# Nanobody replacements at the surface of a DNA lyase

The starting design is a 116-residue nanobody set against DNA-(apurinic or apyrimidinic site) lyase from Hyphomicrobiales, possibly just one domain of it. All structures and binding outcomes here come from computation, and none has been measured.

Target: MDLVKTSLRDQYPSLIKIGPEPTDSAFNATYLTHQFYKRNSNLKNALLNQKIVAGLGNIYVCEALWRARISPVRTAKSLVQDNKTPNEKISRLIQEIQKVLTDAINAGGSSLRDYVHTDGSIGSFQNSFAVYGKTGKSCPSNCGQMIRRIVQSGRSTFYCTYCQE

Starting nanobody: QVQLQESGGGLVQAGGSLRLSCVASGRSVLDLVMVWFRQAPGKERKFVAAIALFVTEYAESVKGRFTISRDNAKNTVHLQMNSLKPEDTAVYYCHSYDQETKQDYWGKGTQVTVSS

A model of the two together, with the target as the first chain:
């Protein structure tokens, strides 16, 4: 038994507290409900907060919120109930975050290899996006509305005002 | 408006290790394709390693010796270079592509010299 190694790990957890990665089993509905309870920030910024969930950037937060049909401008606390029990919106959000990342990981190896070998395959990589960078284009759900761009805390947010509530 | 600053280059003996860093500003590294290139004197710039999201790619010549990683809290990408060879001598450049603005950004480079 290596008591020195175990003791050092126990004494010095990460000096920078970060949340679980989206693929970690600790990133679940109970956890996220707790994090969003009484949290007044807009939902997009809450999902970009690395202390809540680590490894989500602006692109995939926008894409996941569109897939989940949840508005980026609503408050994080508006997604949770006063009794702190997980609900369908939280479960759907987690599922869509995980699905968009799984899709990106599965396609990203091919897209990244194409980018580094051809120096111009960025269009193919971008073509899988539903909303990101698509200001003024038709929403992919065929709802008849166009993708909007706003700025939240200095970052572009792309979403469909009709499909996402 | 992405700005990239490399550091960590230097002189090292063959078989040694160096860790390069590229600090990005103006945009999160989570939203960038981050790439290391290198250029030996008199030669064309060549791909070394790339990271986007959770996907990494490596040039065959460095596979197993170099590791690219991301420190999201410091908005930094690292290149850990082990088992260095004289053939690894080059200026190492950090490069990114911003998918929102569709613009390329380059650092000024950091010199790596591996002596026999």
């Amino acid at each position: 038994m290596d008591l020195v190694k175990t003791s050092l790990r126990d004494q010095y957890p990460s000096l920078i507290k970060i949340g679980p990665e989206p693929t970690d089993s600790a990133f679940n509905a109970t956890y996220l409900t707790h994090q969003f309870y009484k949290r007044n920030s807009n939902l997009k910024n809450a999902l970009l907060n690395q202390k809540i969930v680590a490894g989500l950037g602006n692109i995939y937060v926008c894409e996941a919120l569109w897939r989940a049909r949840i508005s980026p401008v609503r408050t994080a606390k508006s997604l949770v109930q006063d009794n702190k029990t997980p609900n369908e919106k939280i479960s759907r959000l987690i599922q869509e975050i995980q699905k968009v990342l799984t899709d990106a990981i599965n396609a990203g190896g091919s897209s990244l290899r194409d980018y580094v070998h051809t120096d111009g395959s960025i269009g193919s990589f971008q073509n899988s996006f539903a909303v990101y960078g698509k200001t003024g284009k038709s929403c992919p759900s065929n709802c008849g509305q166009m993708i909007r761009r706003i700025v939240q805390s200095g970052r572009s947010t792309f979403y469909c005002t009709y499909c996402q509530e | 408006q992405v700005q990239l600053q490399e550091s960590g280059g230097g002189l090292v003996q063959a078989g040694g290790s160096l860790r390069l860093s590229c600090v990005a500003s103006g945009r999160s590294v989570l939203d960038l394709v981050m790439v290391w290139f290198r250029q030996a004197p008199g030669k064309e710039r060549k791909f070394v390693a790339a990271i986007a999201l959770f996907v990494t790619e490596y040039a065959e010549s460095v596979k197993g010796r170099f590791t690219i990683s991301r420190d999201n809290a410091k908005n930094t990408v690292h290149l850990q270079m082990n088992s260095l060879k004289p053939e690894d001598t080059a200026v190492y450049y950090c490069h990114s592509y911003d998918q929102e603005t569709k613009q390329d950004y380059w650092g000024k480079g950091t010199q790596v010299t591996v002596s026999s």

Numbering runs sequentially along each chain, without an antibody scheme. The nanobody's CDR1 lies over target G55 to I59 and approaches R155. CDR2 rests against target Y60, L101, I105 and L112, while CDR3 stretches from target Y115 to Y132 and R149.

Each variant is compared with the parent sequence, the best design so far, initially the starting one. Replacements are always in the nanobody.

## E to L at position 100

Q: What does leucine do at this CDR3 site?

A: Predicted binding is much weaker. E100 hydrogen-bonds to target Y132 and S156, packs against Y132 and F158, and forms a salt bridge with R149. Leucine can make none of the polar bonds, which may be why no reliable pose emerges.

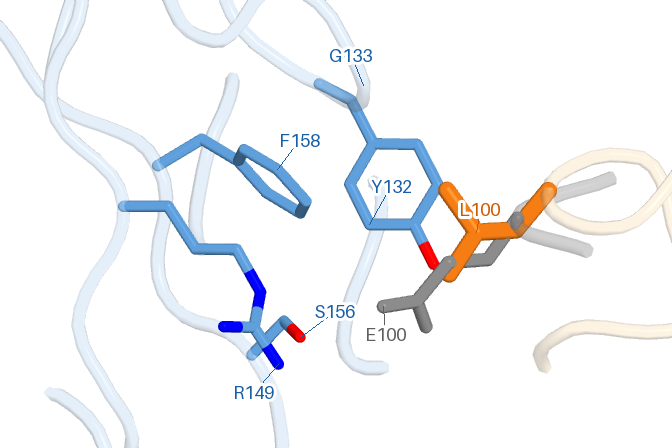
E to L at position 100 near target Y132, R149 and S156, with the old side chain gray, the new one orange and target residues blue. Only one of the repeated predictions is pictured each time, with dashes for its possible hydrogen bonds; some don't hold up in repeat predictions, and the text doesn't count them.

## V to W at position 33, L to R at position 53

Q: How do these larger side chains fare?

A: The pair is computed to be strongly unfavorable. In the parent, V33 touches target Y115, and L53 touches Y60 and L101. The variant's placement is uncertain; either tryptophan's bulk or arginine's charge could disturb this packing.

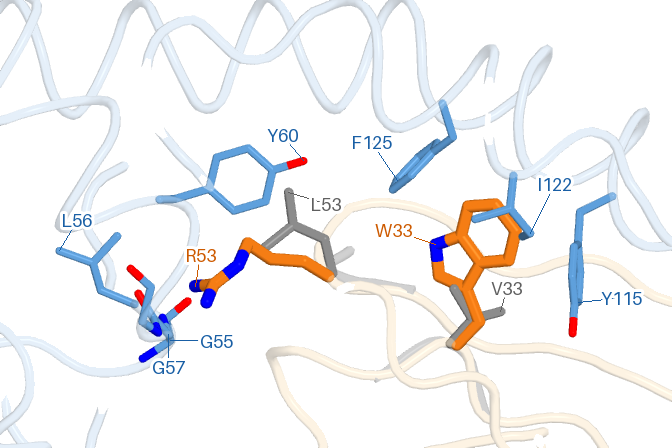
V to W at position 33 and L to R at position 53, overlaid on the parent's pose, with target Y60 and Y115.

## R to T at position 27, A to D at position 50

Q: What follows from these charge changes?

A: Predicted binding weakens sharply, with no dependable pose. Removing R27 should ease repulsion from target R155, but D50 puts a charge where alanine meets the target's nonpolar L112. That is a plausible cost, though neither replacement is tested alone.

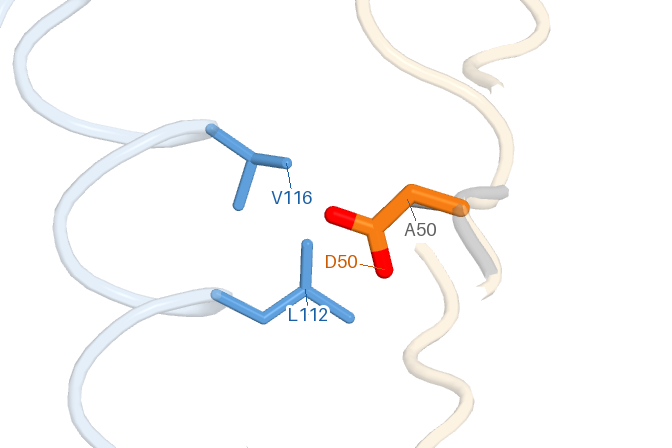
A to D at position 50, overlaid on the parent's pose, with target L112 and V116.

## E to G at position 100

Q: What happens with no side chain here?

A: Glycine is computed to be highly unfavorable, and the pose is unresolved. It cannot reach target Y132, S156 or R149. Since leucine also fares badly, the likely problem is losing glutamate's carboxylate.

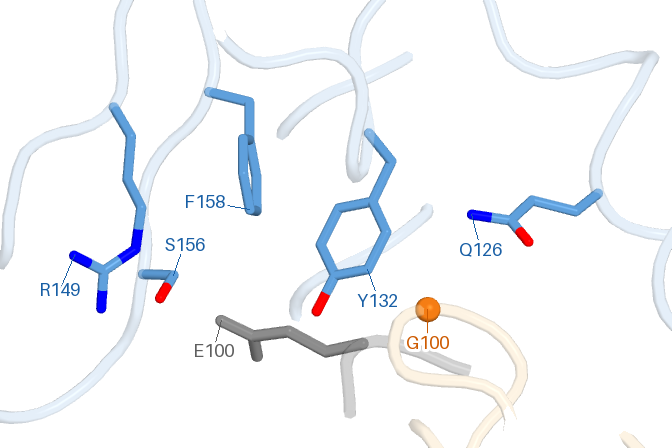
E to G at position 100, overlaid on the parent's pose, with target Y132, R149 and S156.

## L to I at position 30, E to R at position 100

Q: How does an isomer swap combine with a charge reversal?

A: Predicted binding is far weaker, and no trustworthy pose results. L30 normally lies on target G55 and G57. R100 would face the target's positive R149, making it the likelier cause, but isoleucine may contribute.

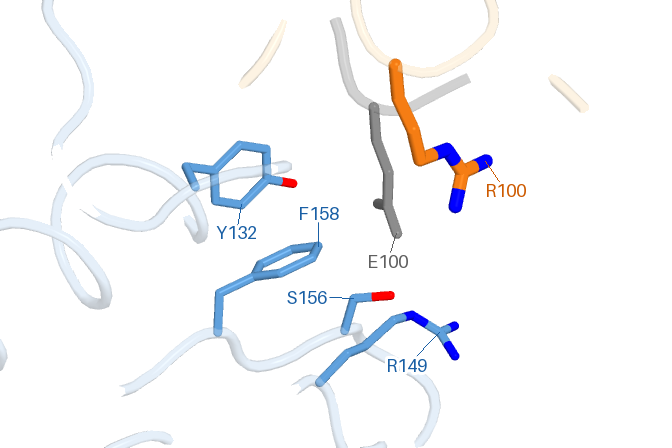
E to R at position 100, overlaid on the parent's pose, with target Y132 and R149.

## V to E at position 33

Q: What does an acid do at this CDR1 site?

A: Predicted binding is weaker. V33 packs against target Y115, whereas the variant has no well-defined pose. Burying a charge in place of that nonpolar contact is probably costly.

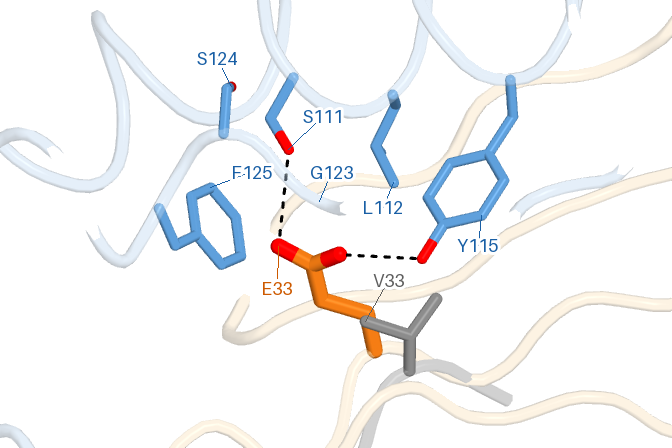
V to E at position 33, with target L112, Y115 and F125.

## F to M at position 54, E to Y at position 100

Q: What comes of removing one ring and adding another?

A: The combination is computed to be very unfavorable, leaving the pose in doubt. Methionine might mimic F54's packing on target I105, but tyrosine lacks the charge of E100. The separate effects are unknown.

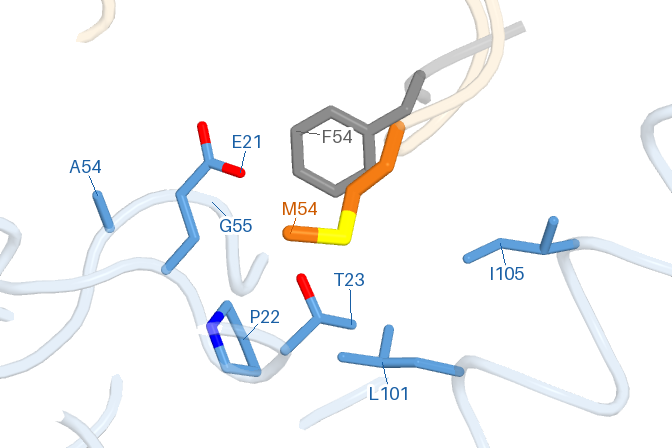
F to M at position 54, with target L101 and I105.

## L to A at position 53

Q: How does trimming this CDR2 side chain affect the design?

A: Predicted binding is stronger, and this variant becomes the parent. L53's packing on target Y60 and L101 disappears, and A53 has no consistent partner. The pose shifts: nanobody V35 gains target V116 and F37 gains G120 and I122, while Q99 leaves F129. The benefit may come from this reseating.

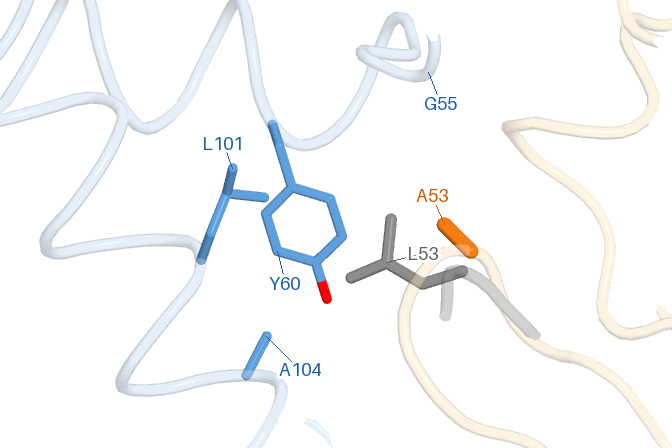
L to A at position 53, with target Y60, L101 and A104.

## A to P at position 52, F to R at position 54

Q: What do proline and arginine do together in CDR2?

A: They make predicted binding much weaker, with no reliable placement. In the parent, A52 contacts target L112 and F125, and F54 contacts L101 and I105. Proline's constrained backbone or arginine's charge could upset this arrangement.

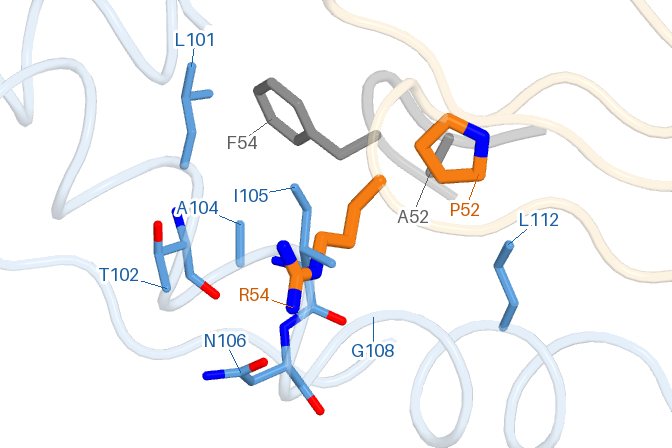
A to P at position 52 and F to R at position 54, overlaid on the parent's pose, with target L101, I105 and L112.

## F to R at position 54, D to Y at position 104

Q: How does R54 fare alongside a CDR3 replacement?

A: This pair is computed to be favorable and is carried forward. R54 keeps phenylalanine's packing on target L101 and I105, adding a salt bridge to E21 and a hydrogen bond to the G55 backbone. Y104 packs on target Y115, where aspartate hydrogen-bonded. Arginine's nonpolar stem and charged tip seem to suit the site, but the credit cannot be divided.

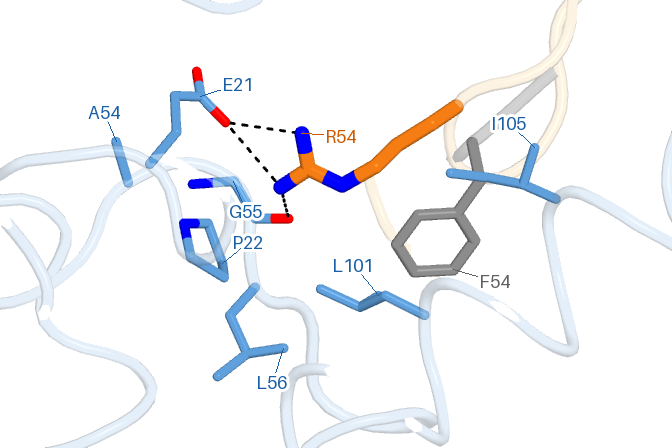
F to R at position 54, with target E21, G55, L101 and I105.

## A to P at position 52, V to G at position 55

Q: What does altering the CDR2 backbone do to this parent?

A: Predicted binding becomes far weaker, and the pose is uncertain. A52 lies against target L112 and F125, and V55 against I105, G108 and L112. Stiffening one position while stripping the other's side chain may misalign the loop here.

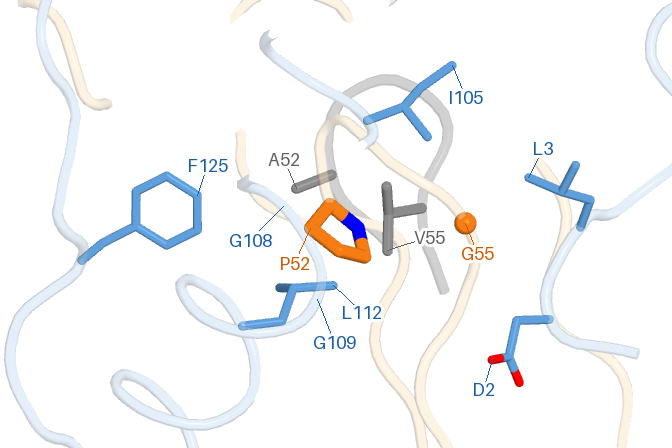
A to P at position 52 and V to G at position 55, overlaid on the parent's pose, with target I105, G108 and L112.

## R to F at position 54, E to S at position 100

Q: What happens when both charges are removed?

A: The result is computed to be strongly unfavorable. F54 still packs on target L101 and I105 but lacks the polar bonds to E21 and G55. S100 touches target Y132, losing the hydrogen bonds to Y132 and S156 and the packing on F158. Both losses may count.

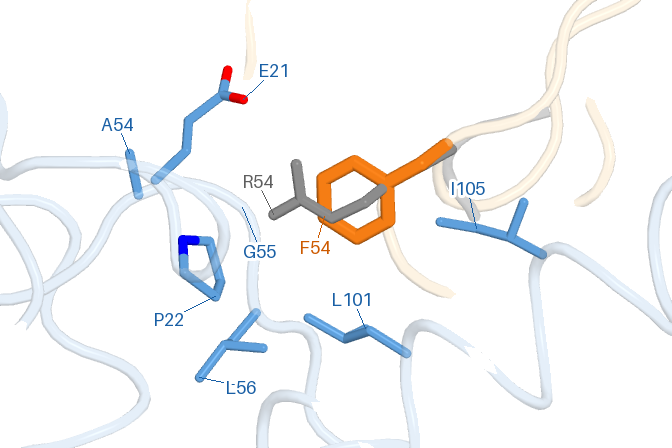
R to F at position 54, with target E21, G55, L101 and I105.

## D to T at position 31

Q: How does threonine compare with aspartate in CDR1?

A: Predicted binding is much weaker, without a dependable pose. D31 hydrogen-bonds to the backbone of target N58 and I59 and forms a salt bridge with R155. A neutral hydroxyl probably cannot fill both roles.

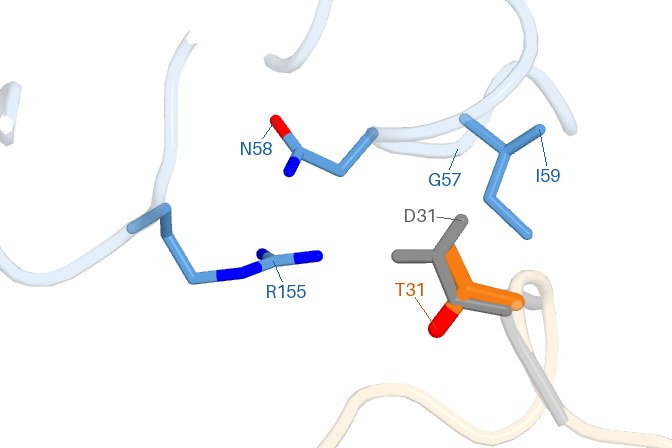
D to T at position 31, overlaid on the parent's pose, with target N58, I59 and R155.

## A to L at position 53, Y to H at position 104

Q: What comes of restoring leucine while introducing histidine?

A: Predicted binding is stronger, giving a new parent. A53 by now touches target Y60, and L53 extends this to L101 and A104. H104 keeps tyrosine's packing on target Y115 and adds a hydrogen bond to it. Nanobody R45 gains a bond to the target's G120 backbone, while R54 loses its bond to G55. Either replacement could supply the gain.

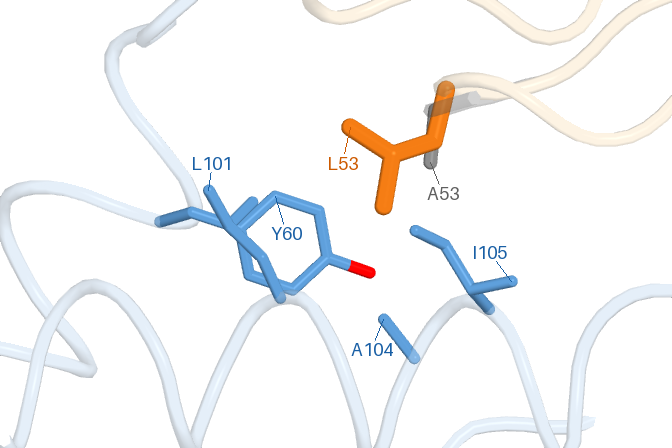
A to L at position 53, with target Y60, L101 and A104.

## R to K at position 27, L to E at position 30

Q: How does the design respond to this CDR1 pair?

A: It is computed to be unfavorable. K27 leaves the like-charged target R155 and only grazes Y132. E30 hydrogen-bonds to the target's G57 backbone but gives up leucine's contact with G55. Nanobody D31 loses contact with G57 and I59, which may outweigh gains elsewhere, including E100's salt bridge to R149.

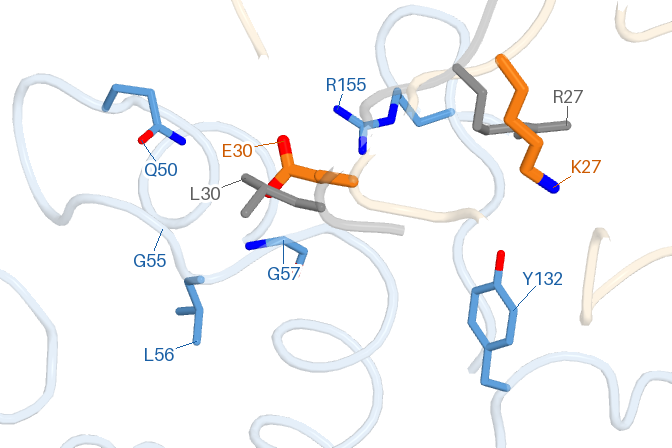
R to K at position 27 and L to E at position 30, with target G55, G57 and R155.

## A to P at position 52, V to G at position 55, with L53 and H104

Q: What does this pair do in the current parent?

A: Here predicted binding is stronger, and both replacements are kept. P52 retains target F125 and trades L112 for G108. G55 gives up valine's packing and just brushes target I105. Nanobody F37, F47 and L53 gain target V116, L112 and I59, respectively, while V35 loses Y115 and V116. The earlier, opposite result came with A53 and Y104, so context matters, although the contacts do not show why.

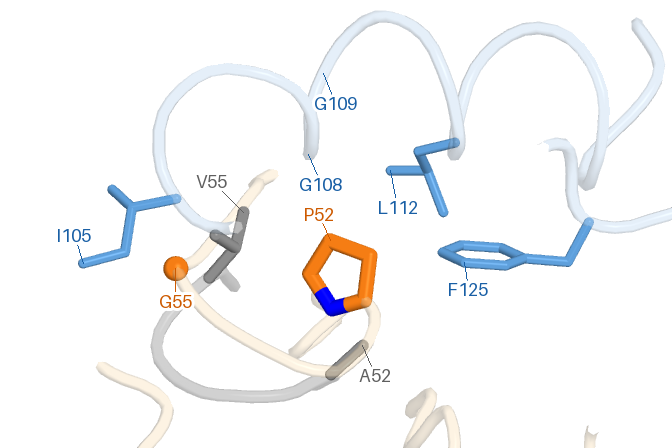
A to P at position 52 and V to G at position 55, with target I105, G108 and F125.

## D to S at position 31

Q: What does serine do at this site?

A: It is computed to be very unfavorable, and the pose is unresolved. Like threonine, it lacks the carboxylate that links D31 to target R155 and the N58 and I59 backbone, the likely reason in both cases.

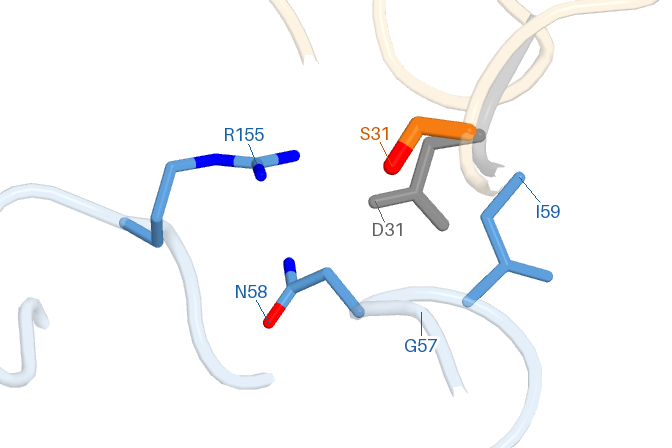
D to S at position 31, overlaid on the parent's pose, with target N58, I59 and R155.

## The resulting design and the target's preferences

The best design differs from the start by P52, R54, G55 and H104. Its predicted binding is far stronger, and its interface is modelled with confidence.

Final nanobody: QVQLQESGGGLVQAGGSLRLSCVASGRSVLDLVMVWFRQAPGKERKFVAAIPLRGTEYAESVKGRFTISRDNAKNTVHLQMNSLKPEDTAVYYCHSYDQETKQHYWGKGTQVTVSS

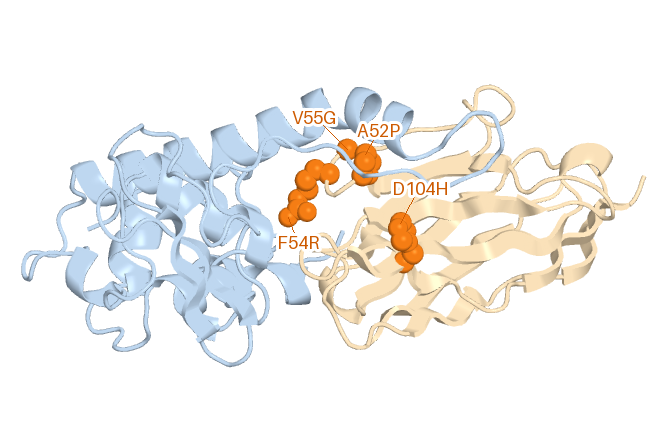
The final complex, with the target pale blue, the nanobody pale orange and side chains that differ from the start as orange spheres.

The predictions favor acidic anchors at nanobody positions 31 and 100. D31 engages target R155 and the N58 and I59 backbone. E100 bonds to target Y132 and S156, with R149 a partner in only some poses.

Elsewhere they favor nonpolar packing: nanobody V33 on target F125, F37 and F47 on V116, A50 on L112, and L53 on I59, Y60, F125 and F129. R54 combines packing near target L101 and I105 with a polar tip, and H104 both packs on and hydrogen-bonds to Y115. The evidence for those last choices comes from paired replacements.

The predictions argue against replacing either anchor or putting an acid at position 33 and, less certainly, at 50. CDR2 choices depend on their surroundings: alanine at 53 helps in the starting design, and P52 with G55 is favored only once L53 and H104 are present.